Side-chain swaps in a nanobody against a TfoX domain protein

The target is a TfoX N-terminal domain-containing protein from Pacificibacter.

Target sequence: MKASDKIFTALAMSHKGVDVTQKGKSSVFDHAGNAFAKLGDNRSGFLKLGVSQHAAFVELCAAGAVVAEQQDGWTYLQLNSIDVALLADYIGAAYRSVAPKTRLSF

Starting nanobody, numbered sequentially along the chain: QLQLVESGGGLVQAGGSLRLSCTASGSTLLMGWFRQGPGKEREFVAVIVVDTGSTYYVDSVKGRFTISRDNAKNTLYLQMNSLKSEDTAVYYCAAIDYSPTTRFYWGKGTRVTVSS

The two are predicted to dock like this:
Amino acid sequence: MKASDKIFTALAMSHKGVDVTQKGKSSVFDHAGNAFAKLGDNRSGFLKLGVSQHAAFVELCAAGAVVAEQQDGWTYLQLNSIDVALLADYIGAAYRSVAPKTRLSF
Amino acid sequence: QLQLVESGGGLVQAGGSLRLSCTASGSTLLMGWFRQGPGKEREFVAVIVVDTGSTYYVDSVKGRFTISRDNAKNTLYLQMNSLKSEDTAVYYCAAIDYSPTTRFYWGKGTRVTVSS
Repeated sequence: MKASDKIFTALAMSHKGVDVTQKGKSSVFDHAGNAFAKLGDNRSGFLKLGVSQHAAFVELCAAGAVVAEQQDGWTYLQLNSIDVALLADYIGAAYRSVAPKTRLSF
Repeated sequence: QLQLVESGGGLVQAGGSLRLSCTASGSTLLMGWFRQGPGKEREFVAVIVVDTGSTYYVDSVKGRFTISRDNAKNTLYLQMNSLKSEDTAVYYCAAIDYSPTTRFYWGKGTRVTVSS
């Protein structure tokens, strides 16, 4: 497992109630059956950012990350191209998009 | 099963320093520190990749905290300088082991209180 894969896994699993499922070469991280992050092969990461997807894409591009918008609110990341603190922030954002919170969304 | 034992927590005045330790009972791929402040979710603080020695920090602690590891003792350290009241939390050691299924482990935590 690559260093970036280990870091991605640790950050995703640090959140409450996260389950991991292996699907072929990929790991899928979910809360209550709602996937928010995926770890693929070749240092590939995917985050469910939903309506925040475009703003995230702009910020990540400006930071020099290799990133692409995907269907259904998913964002592809090349894991060795992103700063770990920024990755932690966006993994947290993806988790919050699927987990029940006290904060109201509008 | 990997065991993680933290120590070094305590009460310290703002501006002070503290060093946390965590001993792992076996080989690890990654070790790190997370913290949970009063009424907050657990958050990432710092990690070290054991193979390479590469270190990564949350922005709020950069320049103040230093993560390091003694490979011979399987012991992780967090040197915490210029402490602020916002650093008050339970600090958890975390690790990923060398198993084929890769498991994530938490320590029981050590309390750090920074007083004004």

All structures and effects described here come from computation, and none has been measured in an experiment.

The first mutant swaps I to V at position 96 of the nanobody. The starting design has no reliable placement on the target, so what I96 touches is unknown. The mutant is predicted to bind more weakly. It cannot be placed reliably either, so no contact explains the loss.

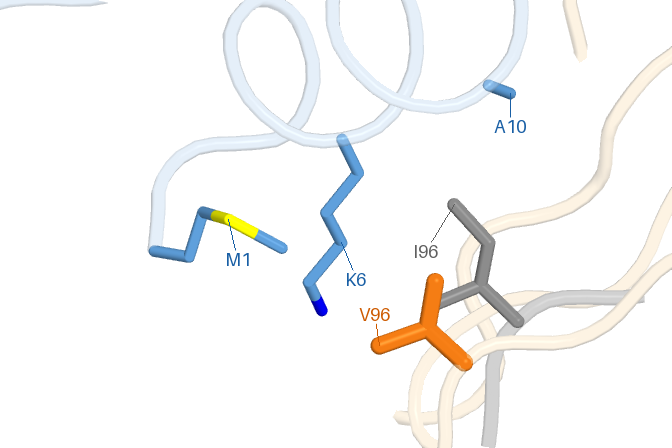
I to V at position 96, with the old side chain in gray, the new one in orange and target M1, K6 and A10 in blue. In every panel, a dashed line is a polar contact in that particular model; a bond that most other predictions lack is treated as absent in the text.

The next mutant combines V to L at position 49, D to G at position 51 and T to D at position 101, all with unknown contacts. Predicted binding is weaker, and the pose stays too uncertain to say why.

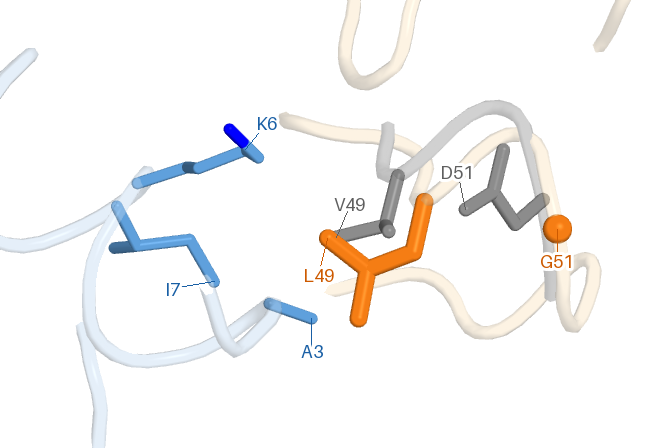
V to L at position 49 and D to G at position 51, with target A3, K6 and I7.

Another swaps only V to M at position 49. It is predicted to bind about as tightly as the start, still without a settled pose, so the start remains the working design.

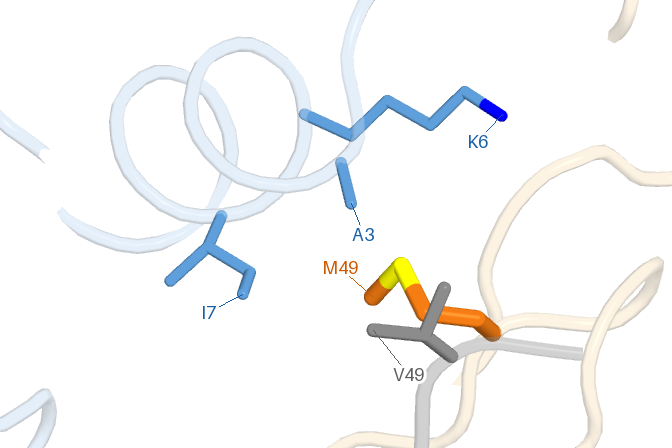
V to M at position 49, with target A3, K6 and I7.

Next come L to Y at position 29, Y to F at position 56 and F to Y at position 104, again with no known contacts. This mutant is predicted to bind more weakly, and its uncertain structure offers no reason.

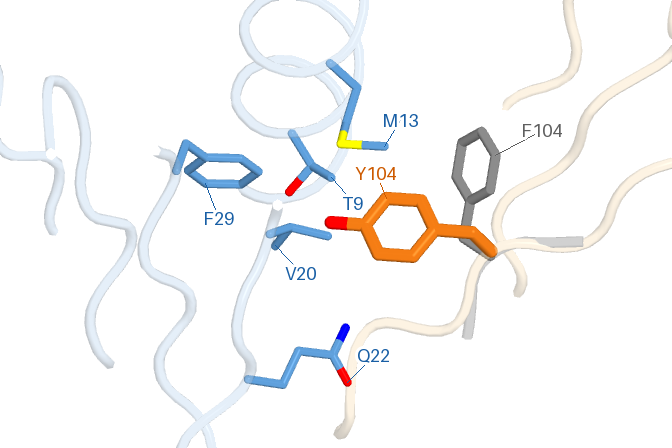
F to Y at position 104, with the old binder laid onto the new pose, and target T9, M13, V20, Q22 and F29.

Now L to D at position 29 is tried alone, replacing a hydrophobic side chain with an acid. The mutant is predicted to bind much more tightly and becomes the working design. The complex now has a credible pose, although D29 makes no lasting contact in it. Attraction to target K6 at a distance may help, but that is an inference.

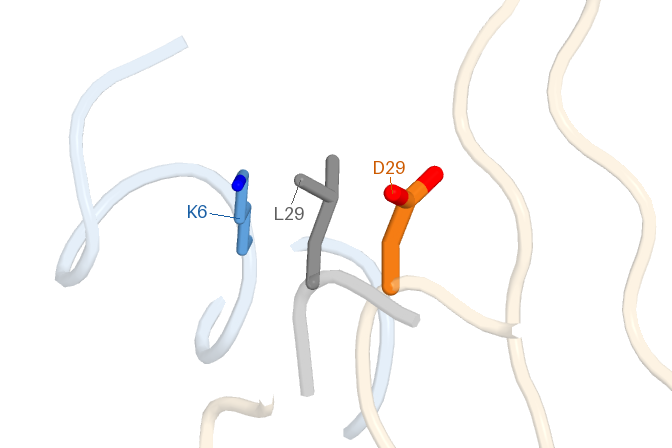
L to D at position 29, with target K6.

On that background comes T to D at position 102. T102 rests against target M13 and hydrogen bonds to target Q22 through both backbone and side chain. Weaker binding is predicted. D102 lies against target M1 instead, binder D29 takes over from D51 in a salt bridge with target K6, and binder F34 reaches target L11. Binder L30 and Y98 lose target A10 and M1, respectively. The gains apparently do not repay the lost hydrogen bonds and packing here.

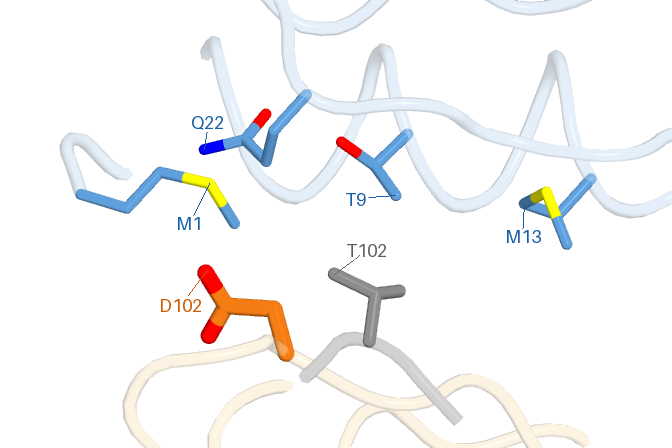
T to D at position 102, with target M1, T9, M13 and Q22.

The following mutant has V to S at position 49, Y to M at position 56 and Y to H at position 98. V49 touches target I7, Y56 touches target I7 and V84, and Y98 lies along target M1, K6 and T9, hydrogen bonding to the K6 backbone. It is predicted to bind much more weakly. No dependable pose remains, so the damage cannot be traced to one swap.

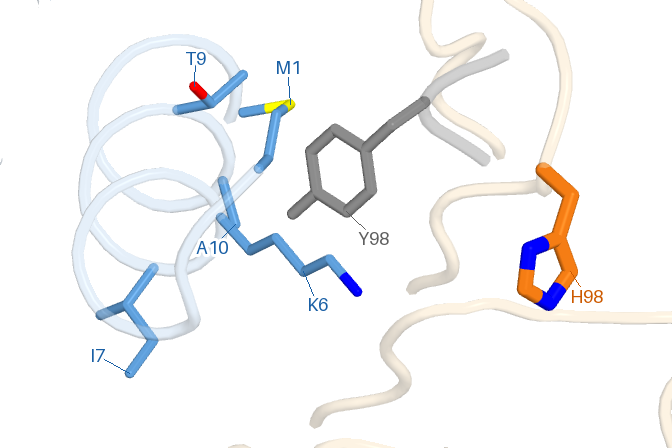
Y to H at position 98, laid onto the earlier design's pose, with target M1, K6, I7, T9 and A10.

Then come L to I at position 30, T to Q at position 102 and F to A at position 104. L30 contacts target K6, I7 and A10, T102 holds target M13 and Q22, and F104 covers target A10, M13 and S14. The prediction is much weaker binding, and the placement becomes uncertain. Removing a large ring from the target helix is a plausible cause, though it is not isolated.

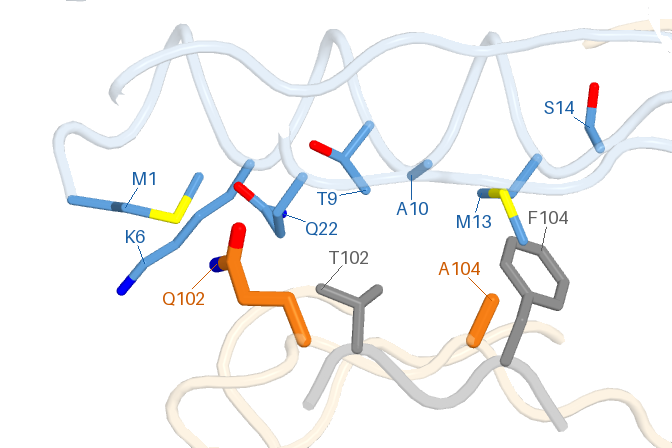
T to Q at position 102 and F to A at position 104, with target residues including A10, M13, S14 and Q22.

A related mutant combines L to I at position 30, D to S at position 51 and T to A at position 102. L30 and T102 have the contacts just described, and D51 forms a salt bridge with target K6. It is predicted to bind more weakly. I30 keeps target K6 and I7 but loses A10, S51 has no stable partner, and A102 only grazes target T9, M13 and Q22. Binder D29 picks up the salt bridge, which seems too little to offset those losses.

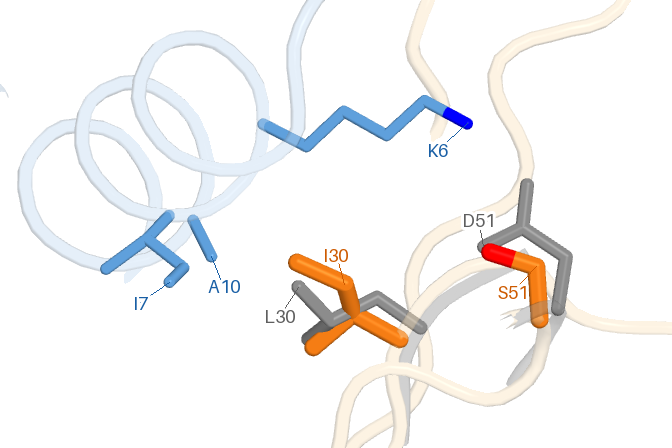
L to I at position 30 and D to S at position 51, with target K6, I7 and A10.

The next set is V to L at position 47, Y to D at position 98 and T to D at position 102. V47 has no lasting contact, Y98 lies along target M1, K6 and T9, and T102 holds target M13 and Q22. Predicted to bind more tightly, this mutant becomes the working design. The longer L47 reaches target I7, D98 has no stable partner, and D102 touches target M1 and forms a salt bridge with target K6. Binder D29 also pairs with that lysine, in place of D51. Binder F34 gains target L11, while binder L30 and V49 lose target A10 and I7, respectively.

Since D102 alone is unfavorable, one or both companion swaps must matter. Perhaps leucine improves the hydrophobic fit, or removing the tyrosine lets D102 approach the lysine.

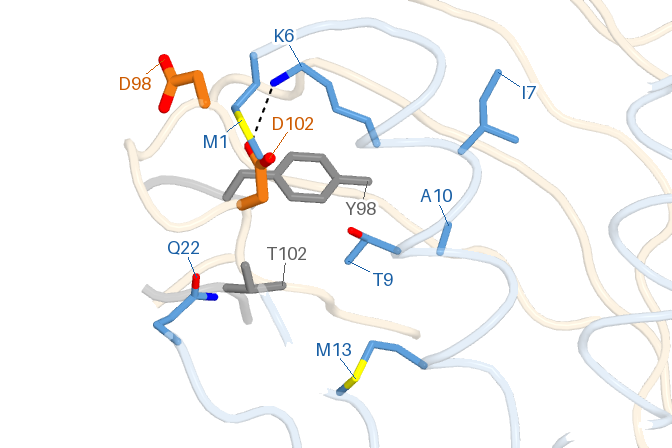
T to D at position 102 and Y to D at position 98, with target residues including M1, K6, T9, M13 and Q22.

From there, a mutant carries Y to T at position 56, I to V at position 96 and F to V at position 104. Y56 touches target I7 and V84, I96 sits on target T9 and A10, and F104 covers target A10, M13 and S14. Binding is predicted to weaken. T56 meets target M1 and V84, V96 meets target K6, and V104 meets target T9 and M13. Neither valine reaches target A10, suggesting that smaller side chains cover this helix less well.

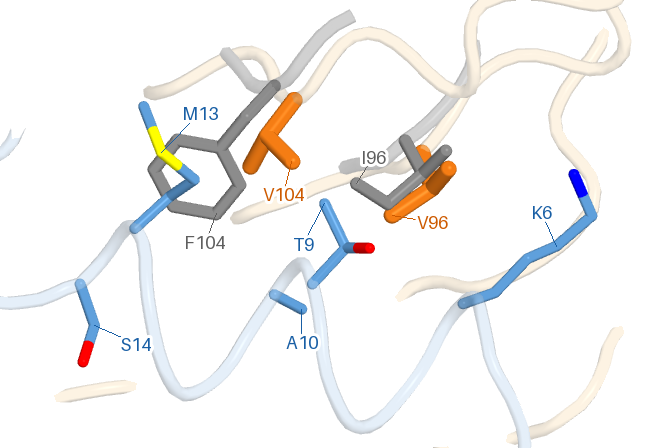
F to V at position 104 and I to V at position 96, with target K6, T9, A10, M13 and S14.

Another has Y to N at position 56, D to Y at position 102 and F to Y at position 104. This alters the same aromatic contacts, plus the acid that touches target M1 and pairs with target K6. It is predicted to bind much more weakly. N56 touches target M1 and V84 and hydrogen bonds to target D83. Y102 leans on target K6 without a salt bridge, and Y104 retains only target M13. The lost charge pair and reduced helix coverage probably outweigh the new hydrogen bond.

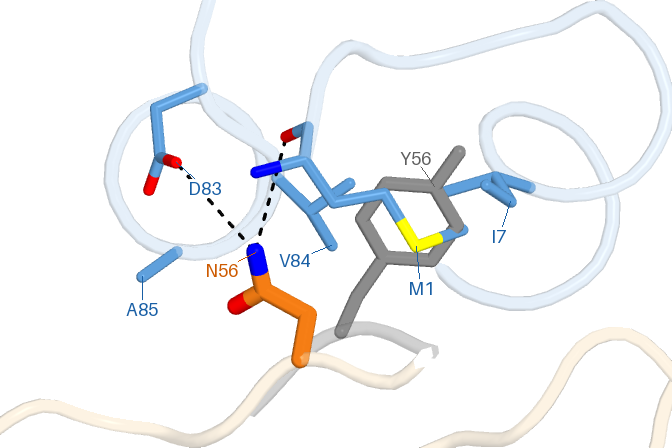
Y to N at position 56, with target M1, I7, D83, V84 and A85.

A single swap, I to T at position 96, changes the residue sitting on target T9 and A10. Much weaker binding is predicted. T96 merely brushes target K6, and although binder F34 now reaches target A10, it does not rescue the design. Threonine is likely too small and polar for this spot, which fits the milder loss with valine in the starting design.

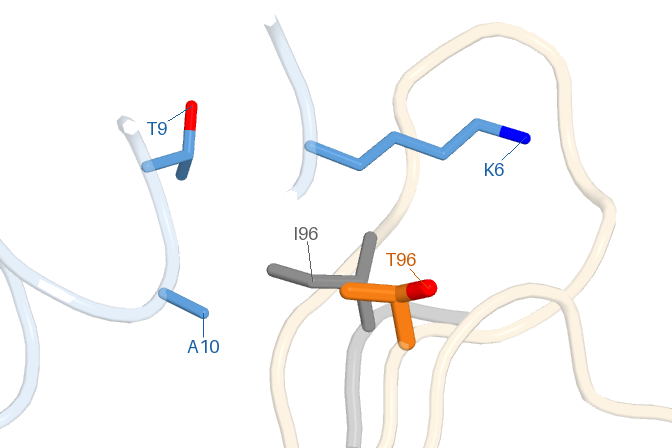
I to T at position 96, with target K6, T9 and A10.

Next are D to I at position 29, S to N at position 99 and R to E at position 103. Of the old residues, only D29 has a consistent partner, target K6. The mutant is predicted to bind much more weakly. It adopts a different pose, with I29 against target S14 and neither N99 nor E103 engaged. Losing the salt bridge may remove an anchor that orients the nanobody.

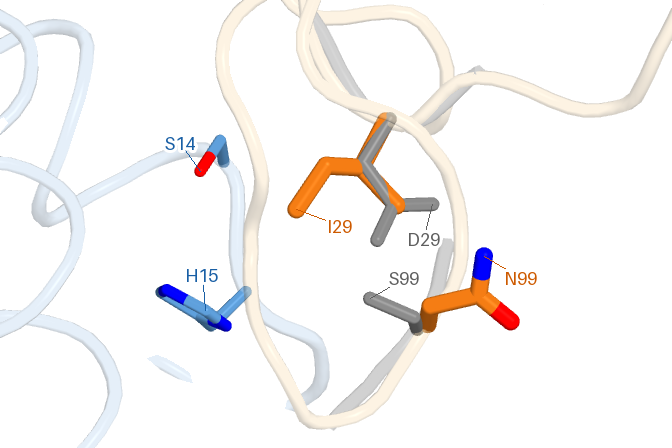
D to I at position 29 and S to N at position 99, with the old binder laid onto the new pose, and target S14 and H15.

D to I at position 29 is also tried with I to V at position 96 and T to D at position 101. D29 pairs with target K6, I96 sits on target T9 and A10, and T101 grazes target Q22. Here too, predicted binding is much weaker. The pose shifts, I29 meets target S14, V96 and D101 only skim target L11 and D89, respectively, and binder F104 leaves target M13. Both I29 mutants move, which supports the anchor idea, though neither isolates that swap.

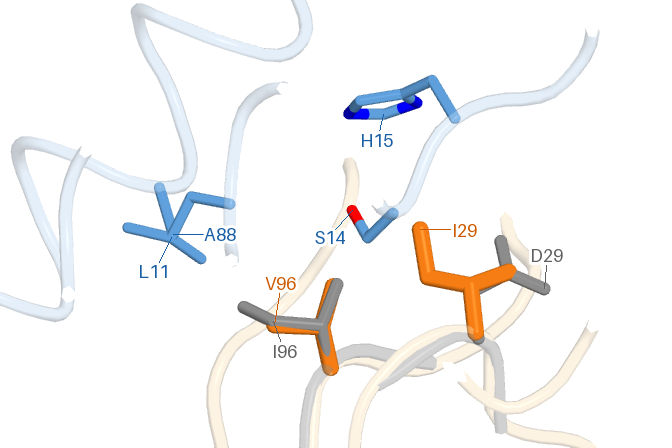
I to V at position 96 and D to I at position 29, with the old binder laid onto the new pose, and target L11, S14, H15 and A88.

Y to S at position 56 removes the ring touching target I7 and V84. Predicted binding is essentially unchanged, and the working design keeps its tyrosine. S56 contacts target M1 and V84, with some rearrangement around the target's N terminus. The ring seems dispensable, hinting that the earlier losses involving this position owe more to the accompanying swaps.

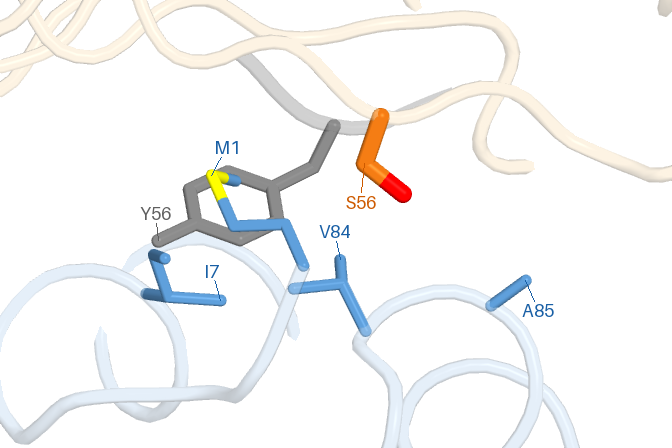
Y to S at position 56, with target M1, I7, V84 and A85.

T to V at position 28 changes a residue with no lasting target contact. The mutant is predicted to bind about as tightly as the working design and is not carried forward. V28 finds no partner either, which probably explains the indifference.

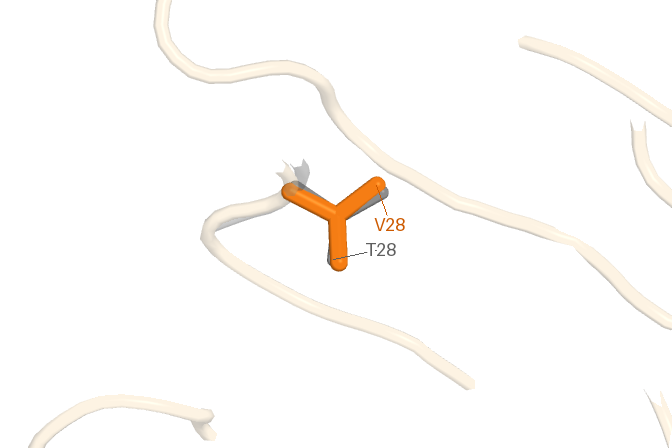
T to V at position 28, with no target residue close enough to draw.

The best design overall carries L to D at position 29, V to L at position 47, Y to D at position 98 and T to D at position 102. It has a confidently modelled interface and is predicted to bind much more tightly than the start.

Final sequence: QLQLVESGGGLVQAGGSLRLSCTASGSTDLMGWFRQGPGKEREFVALIVVDTGSTYYVDSVKGRFTISRDNAKNTLYLQMNSLKSEDTAVYYCAAIDDSPTDRFYWGKGTRVTVSS

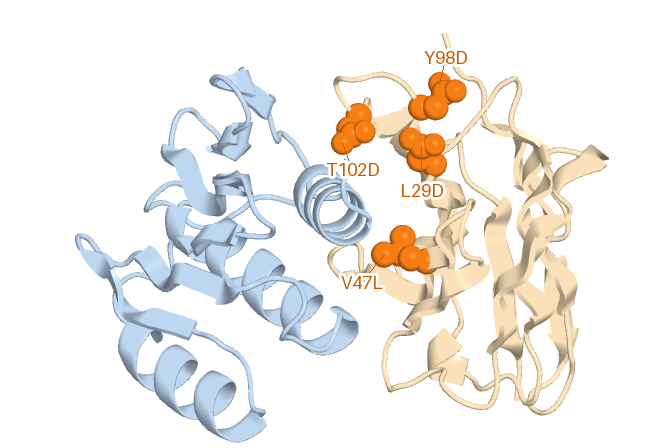
The whole final complex, with the target pale blue, the binder pale orange and side chains that differ from the start as orange spheres.

The predictions favor a binder that meets target K6 with acids and covers the rest of that helix with hydrophobic side chains. Aspartate at binder position 29 has the clearest support, while aspartate at 102 is favored only as part of the set with L47 and D98. For packing, they favor isoleucine at 96 over target T9 and A10 and, on less direct evidence, phenylalanine at 104 over target A10, M13 and S14, and leucines at 30 and 47 against target I7.

Other modelled contacts are untested. Binder F34, F44 and W106 add aromatic packing around target L11, S14, V84, A85 and A88, binder E41 pairs with target R96, and binder D59 sits near target D83, a possible repulsion. Binder positions 28 and 56 tolerate valine and serine, respectively. The predictions argue against a smaller or polar residue at 96 and, from combined swaps, against replacing the phenylalanine at 104 or removing either acid once both engage target K6.